Scientist: The nanobody covers several strands of the sporulation protein YabP and a greasy helix near its C-terminus.

Target: MEQKKTTGHSLTLCDREKLTLTGVTDVDAFNEEEITVITDFGELTVKGELLHVEALDLECGSMQITGKVTALFYTQHREGGGLFGRLFHG

Starting binder, numbered sequentially: QVQLVETGGGLVQPGGSLRLSCAASGFTDVYLFIGWARQVPGKGLEWVSYITSSSYTYYQDSVKGRFTISRDNAKSTVYLQMNSLKPEDTAVYYCATLTLNLALQKLSLSWGQGTQVTVSS

Predicted complex (target, then binder):
Amino acid sequence: MEQKKTTGHSLTLCDREKLTLTGVTDVDAFNEEEITVITDFGELTVKGELLHVEALDLECGSMQITGKVTALFYTQHREGGGLFGRLFHG
Amino acid sequence: QVQLVETGGGLVQPGGSLRLSCAASGFTDVYLFIGWARQVPGKGLEWVSYITSSSYTYYQDSVKGRFTISRDNAKSTVYLQMNSLKPEDTAVYYCATLTLNLALQKLSLSWGQGTQVTVSS
């Protein structure tokens, strides 16, 4: 019997300025114009301006982002080292 | 200030196993992952494996199926179980962690001092 809660990814965007996420398992990109997170349902990319992570708790999978959001999209999860691998590749 | 201390390196014959440990302390920021990189003689530094604070694990292709990363319940120690070791796994293995300072919106990478793994007859 698996005990881990495995479902539940949601996103709530208020006024295109406050983005609340659940089900976040990793962060793959982070700067004021782009934040990419990993979920069990794919990679979510948040494009915007002055993006700011207000809260992050990867143990419970919650994340709160503020800023001007201009795009949100999912892509297939890509293999590789993610953010960790990119820090070593340069 | 984050401190990372690696142990468990040593000399082993091809096909053997070693378990590396990384004891982490001093976190004042949100940590994203703890993982391992290695400095292979004659090559640059390369990532090996990491485990996120949500306990998801990732492996470089060259170690998949041979290495296993894990974390104890206290979340203070990360292990790298290395099985079926090959001479090309010879390297200094470094523990590393990525943290996010929310007030500054800045990612920081912190390193341990490294532990030598030598795979040789």
């Amino acid at each position: 019997m698996e005990q881990k809660k495995t479902t539940g990814h949601s996103l709530t965007l208020c006024d295109r300025e406050k983005l609340t996420l659940t089900g976040v398992t990793d962060v793959d990109a982070f700067n004021e114009e782009e934040i990419t997170v990993i979920t069990d349902f794919g990679e979510l990319t948040v494009k915007g301006e002055l993006l700011h992570v207000e809260a992050l708790d990867l143990e419970c999978g919650s994340m709160q982002i503020t800023g001007k959001v201009t795009a949100l999209f999912y892509t297939q999860h890509r293999e590789g080292g993610g953010l960790f691998g990119r820090l070593f590749h340069g | 200030q984050v401190q990372l201390v690696e142990t468990g390196g040593g000399l082993v014959q091809p096909g053997g196993s070693l378990r590396l440990s990384c004891a982490a302390s001093g976190f004042t920021d949100v940590y994203l992952f703890i993982g391992w990189a290695r400095q292979v003689p004659g090559k640059g530094l390369e990532w090996v494996s990491y485990i996120t604070s949500s306990s998801y694990t990732y492996y470089q292709d060259s170690v998949k199926g041979r290495f296993t990363i894990s974390r104890d319940n206290a979340k203070s120690t990360v292990y790298l179980q290395m099985n079926s070791l090959k001479p090309e796994d010879t390297a200094v293995y470094y523990c590393a962690t990525l943290t996010l300072n929310l007030a500054l919106q800045k990612l920081s990478l912190s390193w341990g001092q490294g532990t030598q793994v030598t795979v040789s007859s």

How firm are the answers?

Colleague: Structures and binding effects alike are computed, with no experimental test. Each design is compared with the template, the best so far.

Scientist: What about binder swaps L to R at position 32, Y to T at 56 and Q to N at 105?

Colleague: Predicted affinity is far lower. In the template, CDR3's Q105 hydrogen-bonds to target H52 and the V53 backbone, and Y56 to target D40. Shorter side chains may not reach, but the new pose is too uncertain to tell.

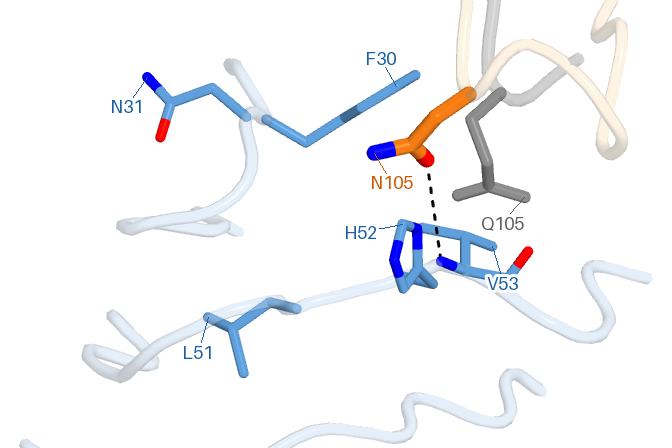
Q to N at 105, with the old side chain gray, the new orange, and target residues including H52 and V53 blue. These views use one predicted model apiece and draw its polar contacts as dashes; only those that persist from model to model count as bonds in the text.

Scientist: V to P at 30 and L to F at 109?

Colleague: Predicted binding is essentially unchanged. Proline still meets target L56, and F109 adds target F88 to its L87 contact, while Q105 loses its bond to H52.

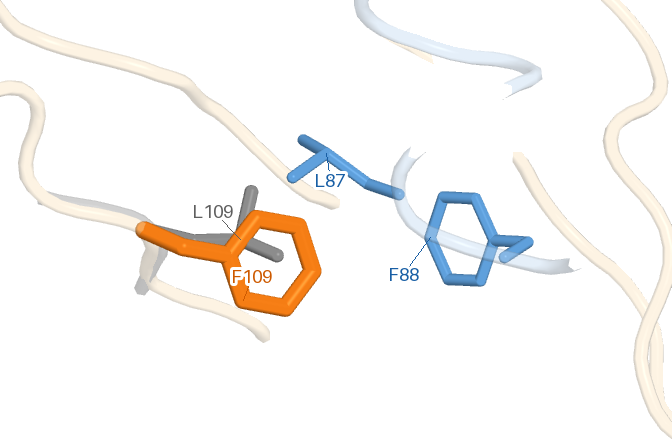
L to F at 109, with target L87 and F88.

Scientist: L to R at 32, S to G at 54 and Y to S at 56?

Colleague: That is predicted to weaken binding. The template's L32 and S54 both lie against target L58, which a charged arginine may suit poorly, though no reliable pose emerges.

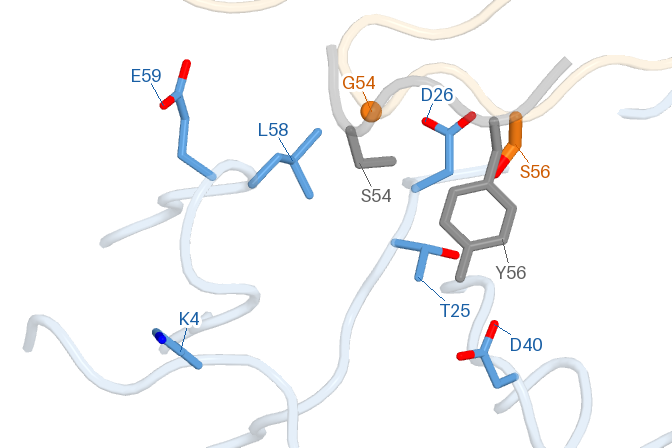
S to G at 54 and Y to S at 56, with target T25, D40 and L58.

Scientist: S to G at 54, K to R at 106 and L to K at 109?

Colleague: Predicted binding is improved, making this the template. K109 bonds to the target's L87 backbone and rests against L87 and F88, so lysine may help with both its charged tip and greasy stem. G54 gives up serine's bond to the target's T25 backbone, and R106 makes no lasting contact.

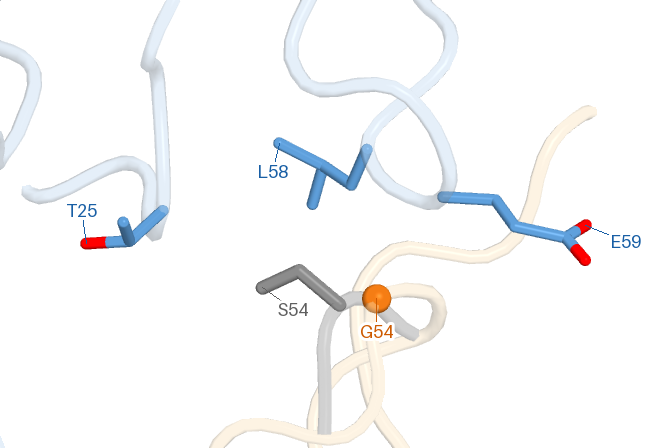
S to G at 54, with target T25, L58 and E59.

Scientist: F to Y at 33, T to N at 52 and L to V at 107?

Colleague: They are predicted to be tolerated, but the template stays. CDR1's Y33 keeps target F84 and adds hydrogen bonds to D26 and the V27 backbone. CDR2's N52 bonds to D26 and the T25 backbone. Binder Y58 replaces Y50 in bonding to D26, and V107 still meets target F30.

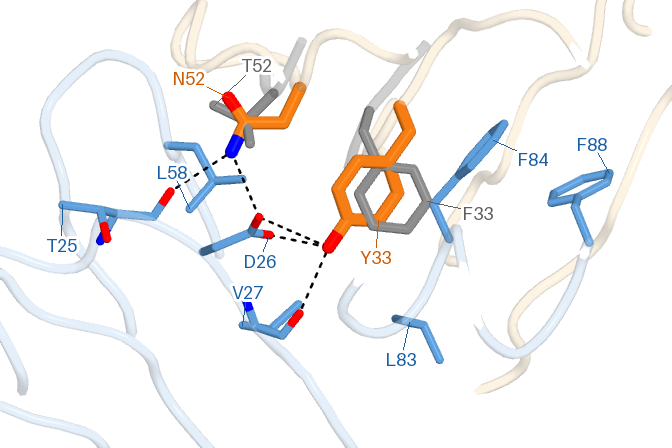
F to Y at 33 and T to N at 52, with target T25, D26, V27 and F84.

Scientist: G to E at 35, G to N at 54 and Y to Q at 56?

Colleague: This design is predicted to bind far more weakly, without a dependable pose. G35 sits just beside target F84, where glutamate could bury a charge against a ring.

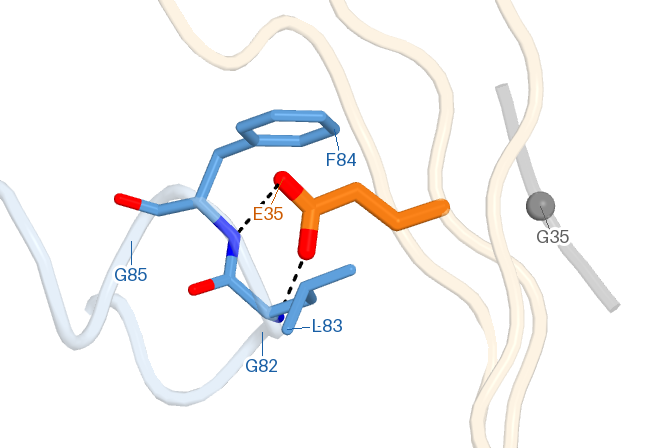
G to E at 35, with target L83 and F84.

Scientist: F to Y at 33 and T to N at 52, now with N to D at 101?

Colleague: Predicted affinity is higher, and this becomes the template. The bonds around target D26 return, with hydroxyl and amide donors suiting its carboxylate. D101 has no stable contact, so the different outcome may reflect keeping L107 or the added charge.

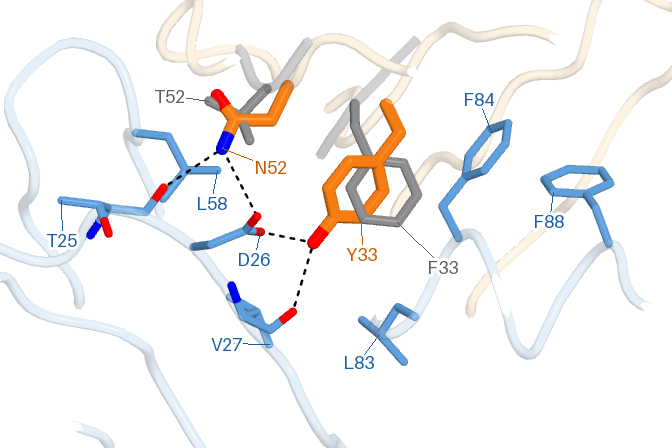
F to Y at 33 and T to N at 52, with target D26, V27 and L58.

Scientist: G to F at 54, T to S at 97 and S to Y at 110?

Colleague: Predicted binding is reduced. F54 gains contacts with target V24, T25, L58 and G61, but N52 loses L58, suggesting the ring displaces its neighbor. Positions 97 and 110 hardly engage the target.

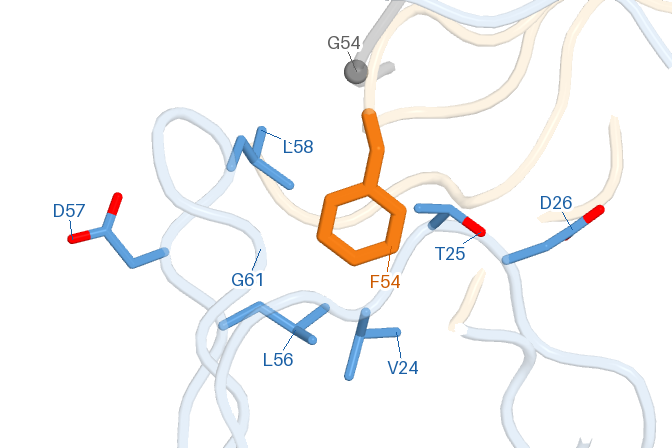
G to F at 54, with target V24, T25, L58 and G61.

Scientist: Y to F at 58, T to M at 97 and L to H at 102?

Colleague: Together they are predicted to be very damaging. F58 lacks the hydroxyl that bonded to target D26, and the more polar H102 only grazes target V53, where leucine packed. Either loss could matter.

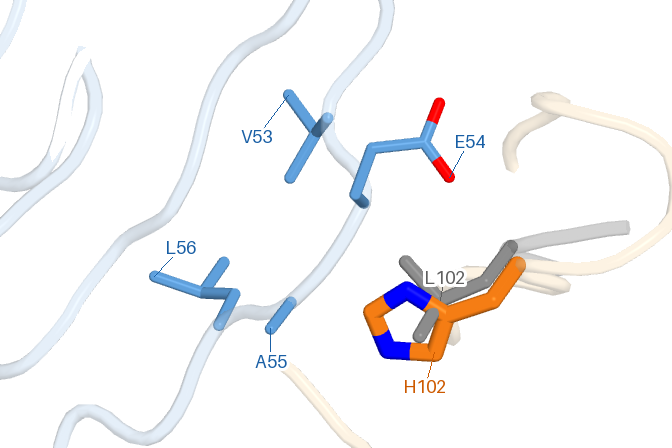
L to H at 102, with target V53 and E54.

Scientist: V to T at 30 and L to V at 107?

Colleague: Predicted affinity holds about level, so neither is kept. Position 30 skims target L56 either way. The smaller V107 loosens its hold on target F30, while binder L98 gains F84, perhaps compensating.

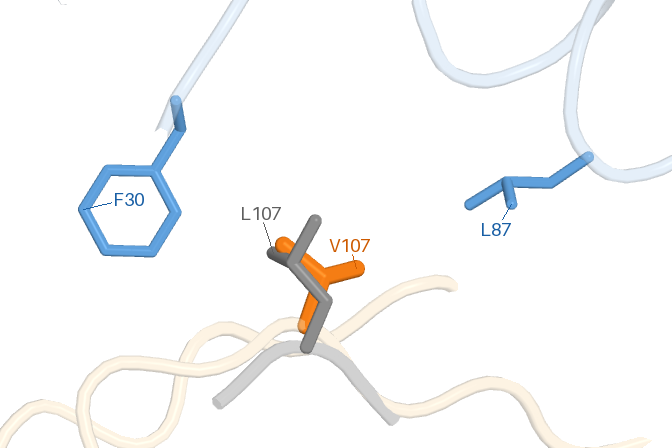
L to V at 107, with target F30 and L87.

Scientist: Y to I at 33, G to S at 54 and K to F at 109?

Colleague: These are predicted to weaken binding greatly. I33 keeps target F84 but cannot bond to D26 or V27, and F109 loses the L87 backbone bond. New backbone bonds from S54 and extra packing around target F88 apparently fail to compensate.

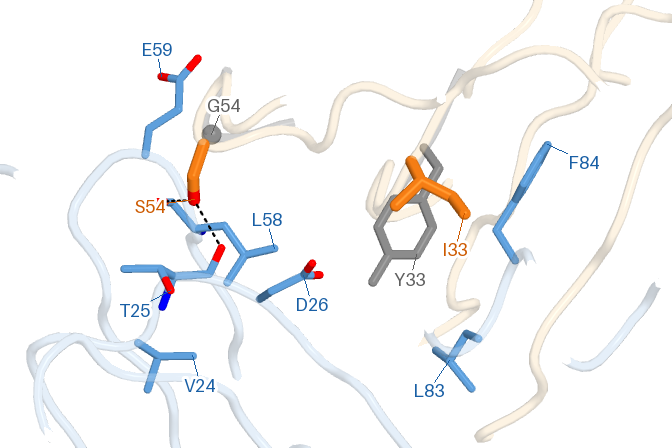
Y to I at 33 and G to S at 54, with target T25, D26 and F84.

Scientist: L to F at 32, Y to H at 58 and S to K at 110?

Colleague: Predicted affinity is lower. H58 still bonds to target D26, F32 sits more closely on target L56, and K110 stays peripheral, so the contacts don't explain it.

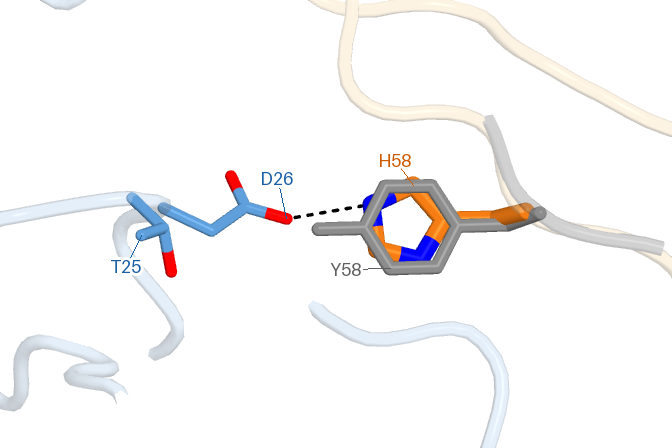
Y to H at 58, with target T25 and D26.

Scientist: V to T at 30 and Y to S at 56?

Colleague: The pair is predicted to be advantageous and enters the template. S56 sheds tyrosine's contacts with target Q3 and K5 and only brushes T25, while T30 makes no stable contact. Framework L45 regains target F88, so less bulk may let the binder settle better.

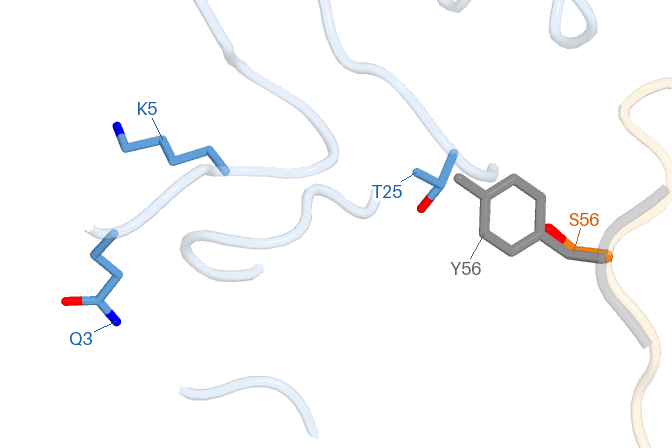
Y to S at 56, with target Q3, K5 and T25.

Scientist: D to I at 29, S to T at 53 and A to E at 103?

Colleague: The design is predicted to bind more weakly. Position 53 only skirts target L58 and E59, and the others make no lasting contact before or after. Binder A96 loses target F84, but the cause is unclear.

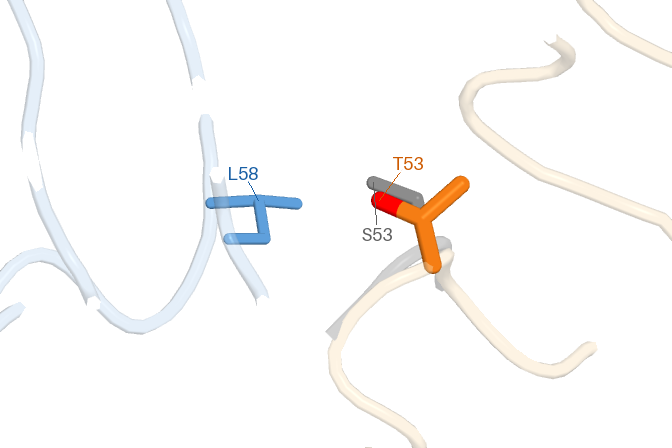
S to T at 53, with target L58.

Scientist: G to L at 54, L to S at 100 and S to P at 110?

Colleague: Predicted binding is sharply reduced, and the pose is uncertain. CDR3's L100 covered target F30 and V53, a greasy patch that small, polar serine would probably fill poorly.

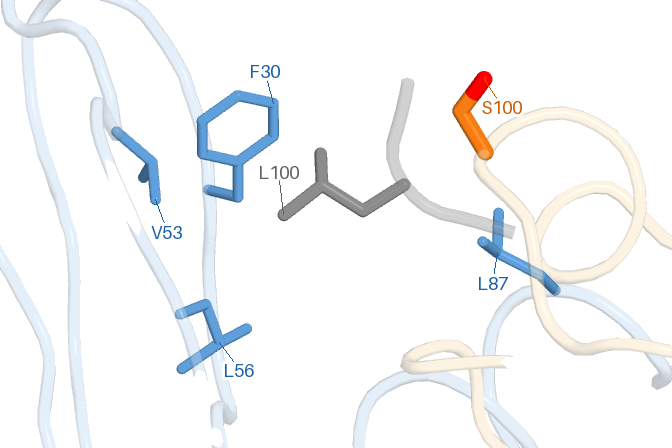
L to S at 100, laid onto the template's pose, with target F30 and V53.

Scientist: Y to N at 50, G to A at 54 and L to P at 107?

Colleague: Much lower affinity is predicted. N50 retains target F84 but loses tyrosine's bond to the G81 backbone. P107 trades target F30 and L83 for L87, and may distort CDR3. A54 picks up target L58, but framework L45 lets go of F88 and G90.

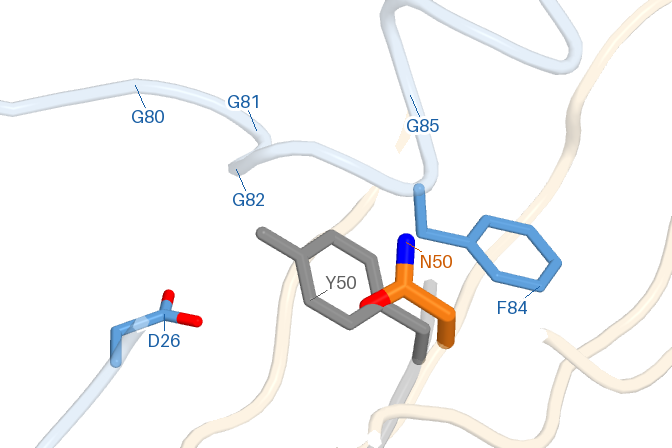
Y to N at 50, with target G81 and F84.

Scientist: L to R at 32 and N to T at 52?

Colleague: They are predicted to be severely damaging. T52 loses asparagine's bonds to target T25 and D26, and R32 finds no steady partner. Binder Y58 also releases D26 and Y33 leaves L83 and F84, suggesting N52 helps organize this region.

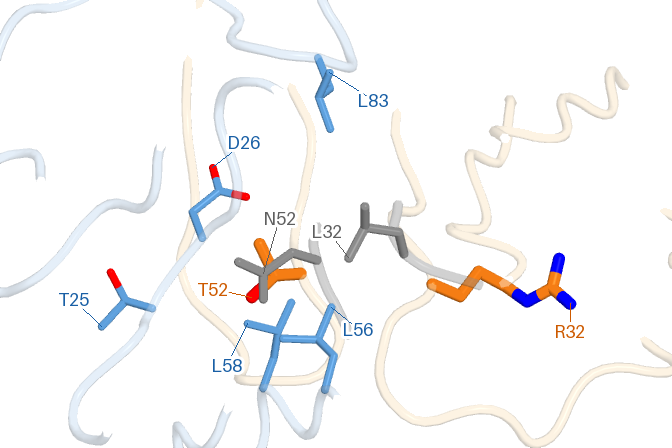
N to T at 52 and L to R at 32, with target T25, D26 and L58.

Scientist: Which design is best overall?

Colleague: The template carrying T30, Y33, N52, G54, S56, D101, R106 and K109. It is predicted to bind far more tightly than the start, with a moderately confident interface.

Final binder: QVQLVETGGGLVQPGGSLRLSCAASGFTDTYLYIGWARQVPGKGLEWVSYINSGSSTYYQDSVKGRFTISRDNAKSTVYLQMNSLKPEDTAVYYCATLTLDLALQRLSKSWGQGTQVTVSS

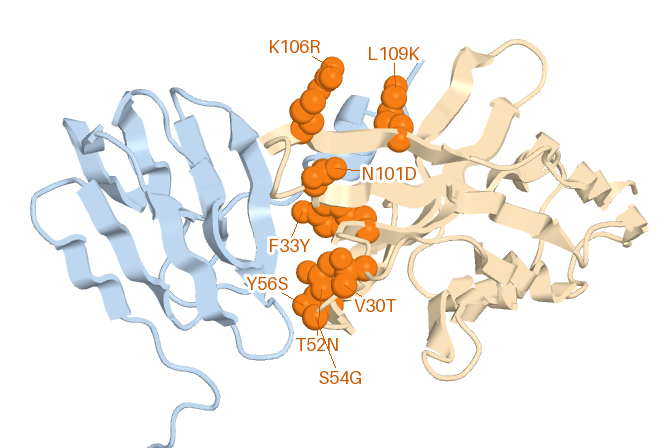
The final complex, target pale blue and binder pale orange, with changed side chains as orange spheres.

Scientist: What does this target want?

Colleague: The predictions favor hydrogen-bond donors around target D26, supplied by binder Y33, N52 and Y58. Target F30 and V53 suit leucines at 100, 102 and 107, with Q105 bonding to the V53 backbone. The helix from target L83 to F88 suits nonpolar and aromatic cover from L45, W47, Y50, A96, L98 and W111, with K109 reaching its backbone.

They favor glycine at 54 and accept a small residue at 56. They argue against arginine at 32, removing donors around D26, and polar replacements for the CDR3 leucines at 100 and 102. Because the swaps come in groups, each single preference remains an inference.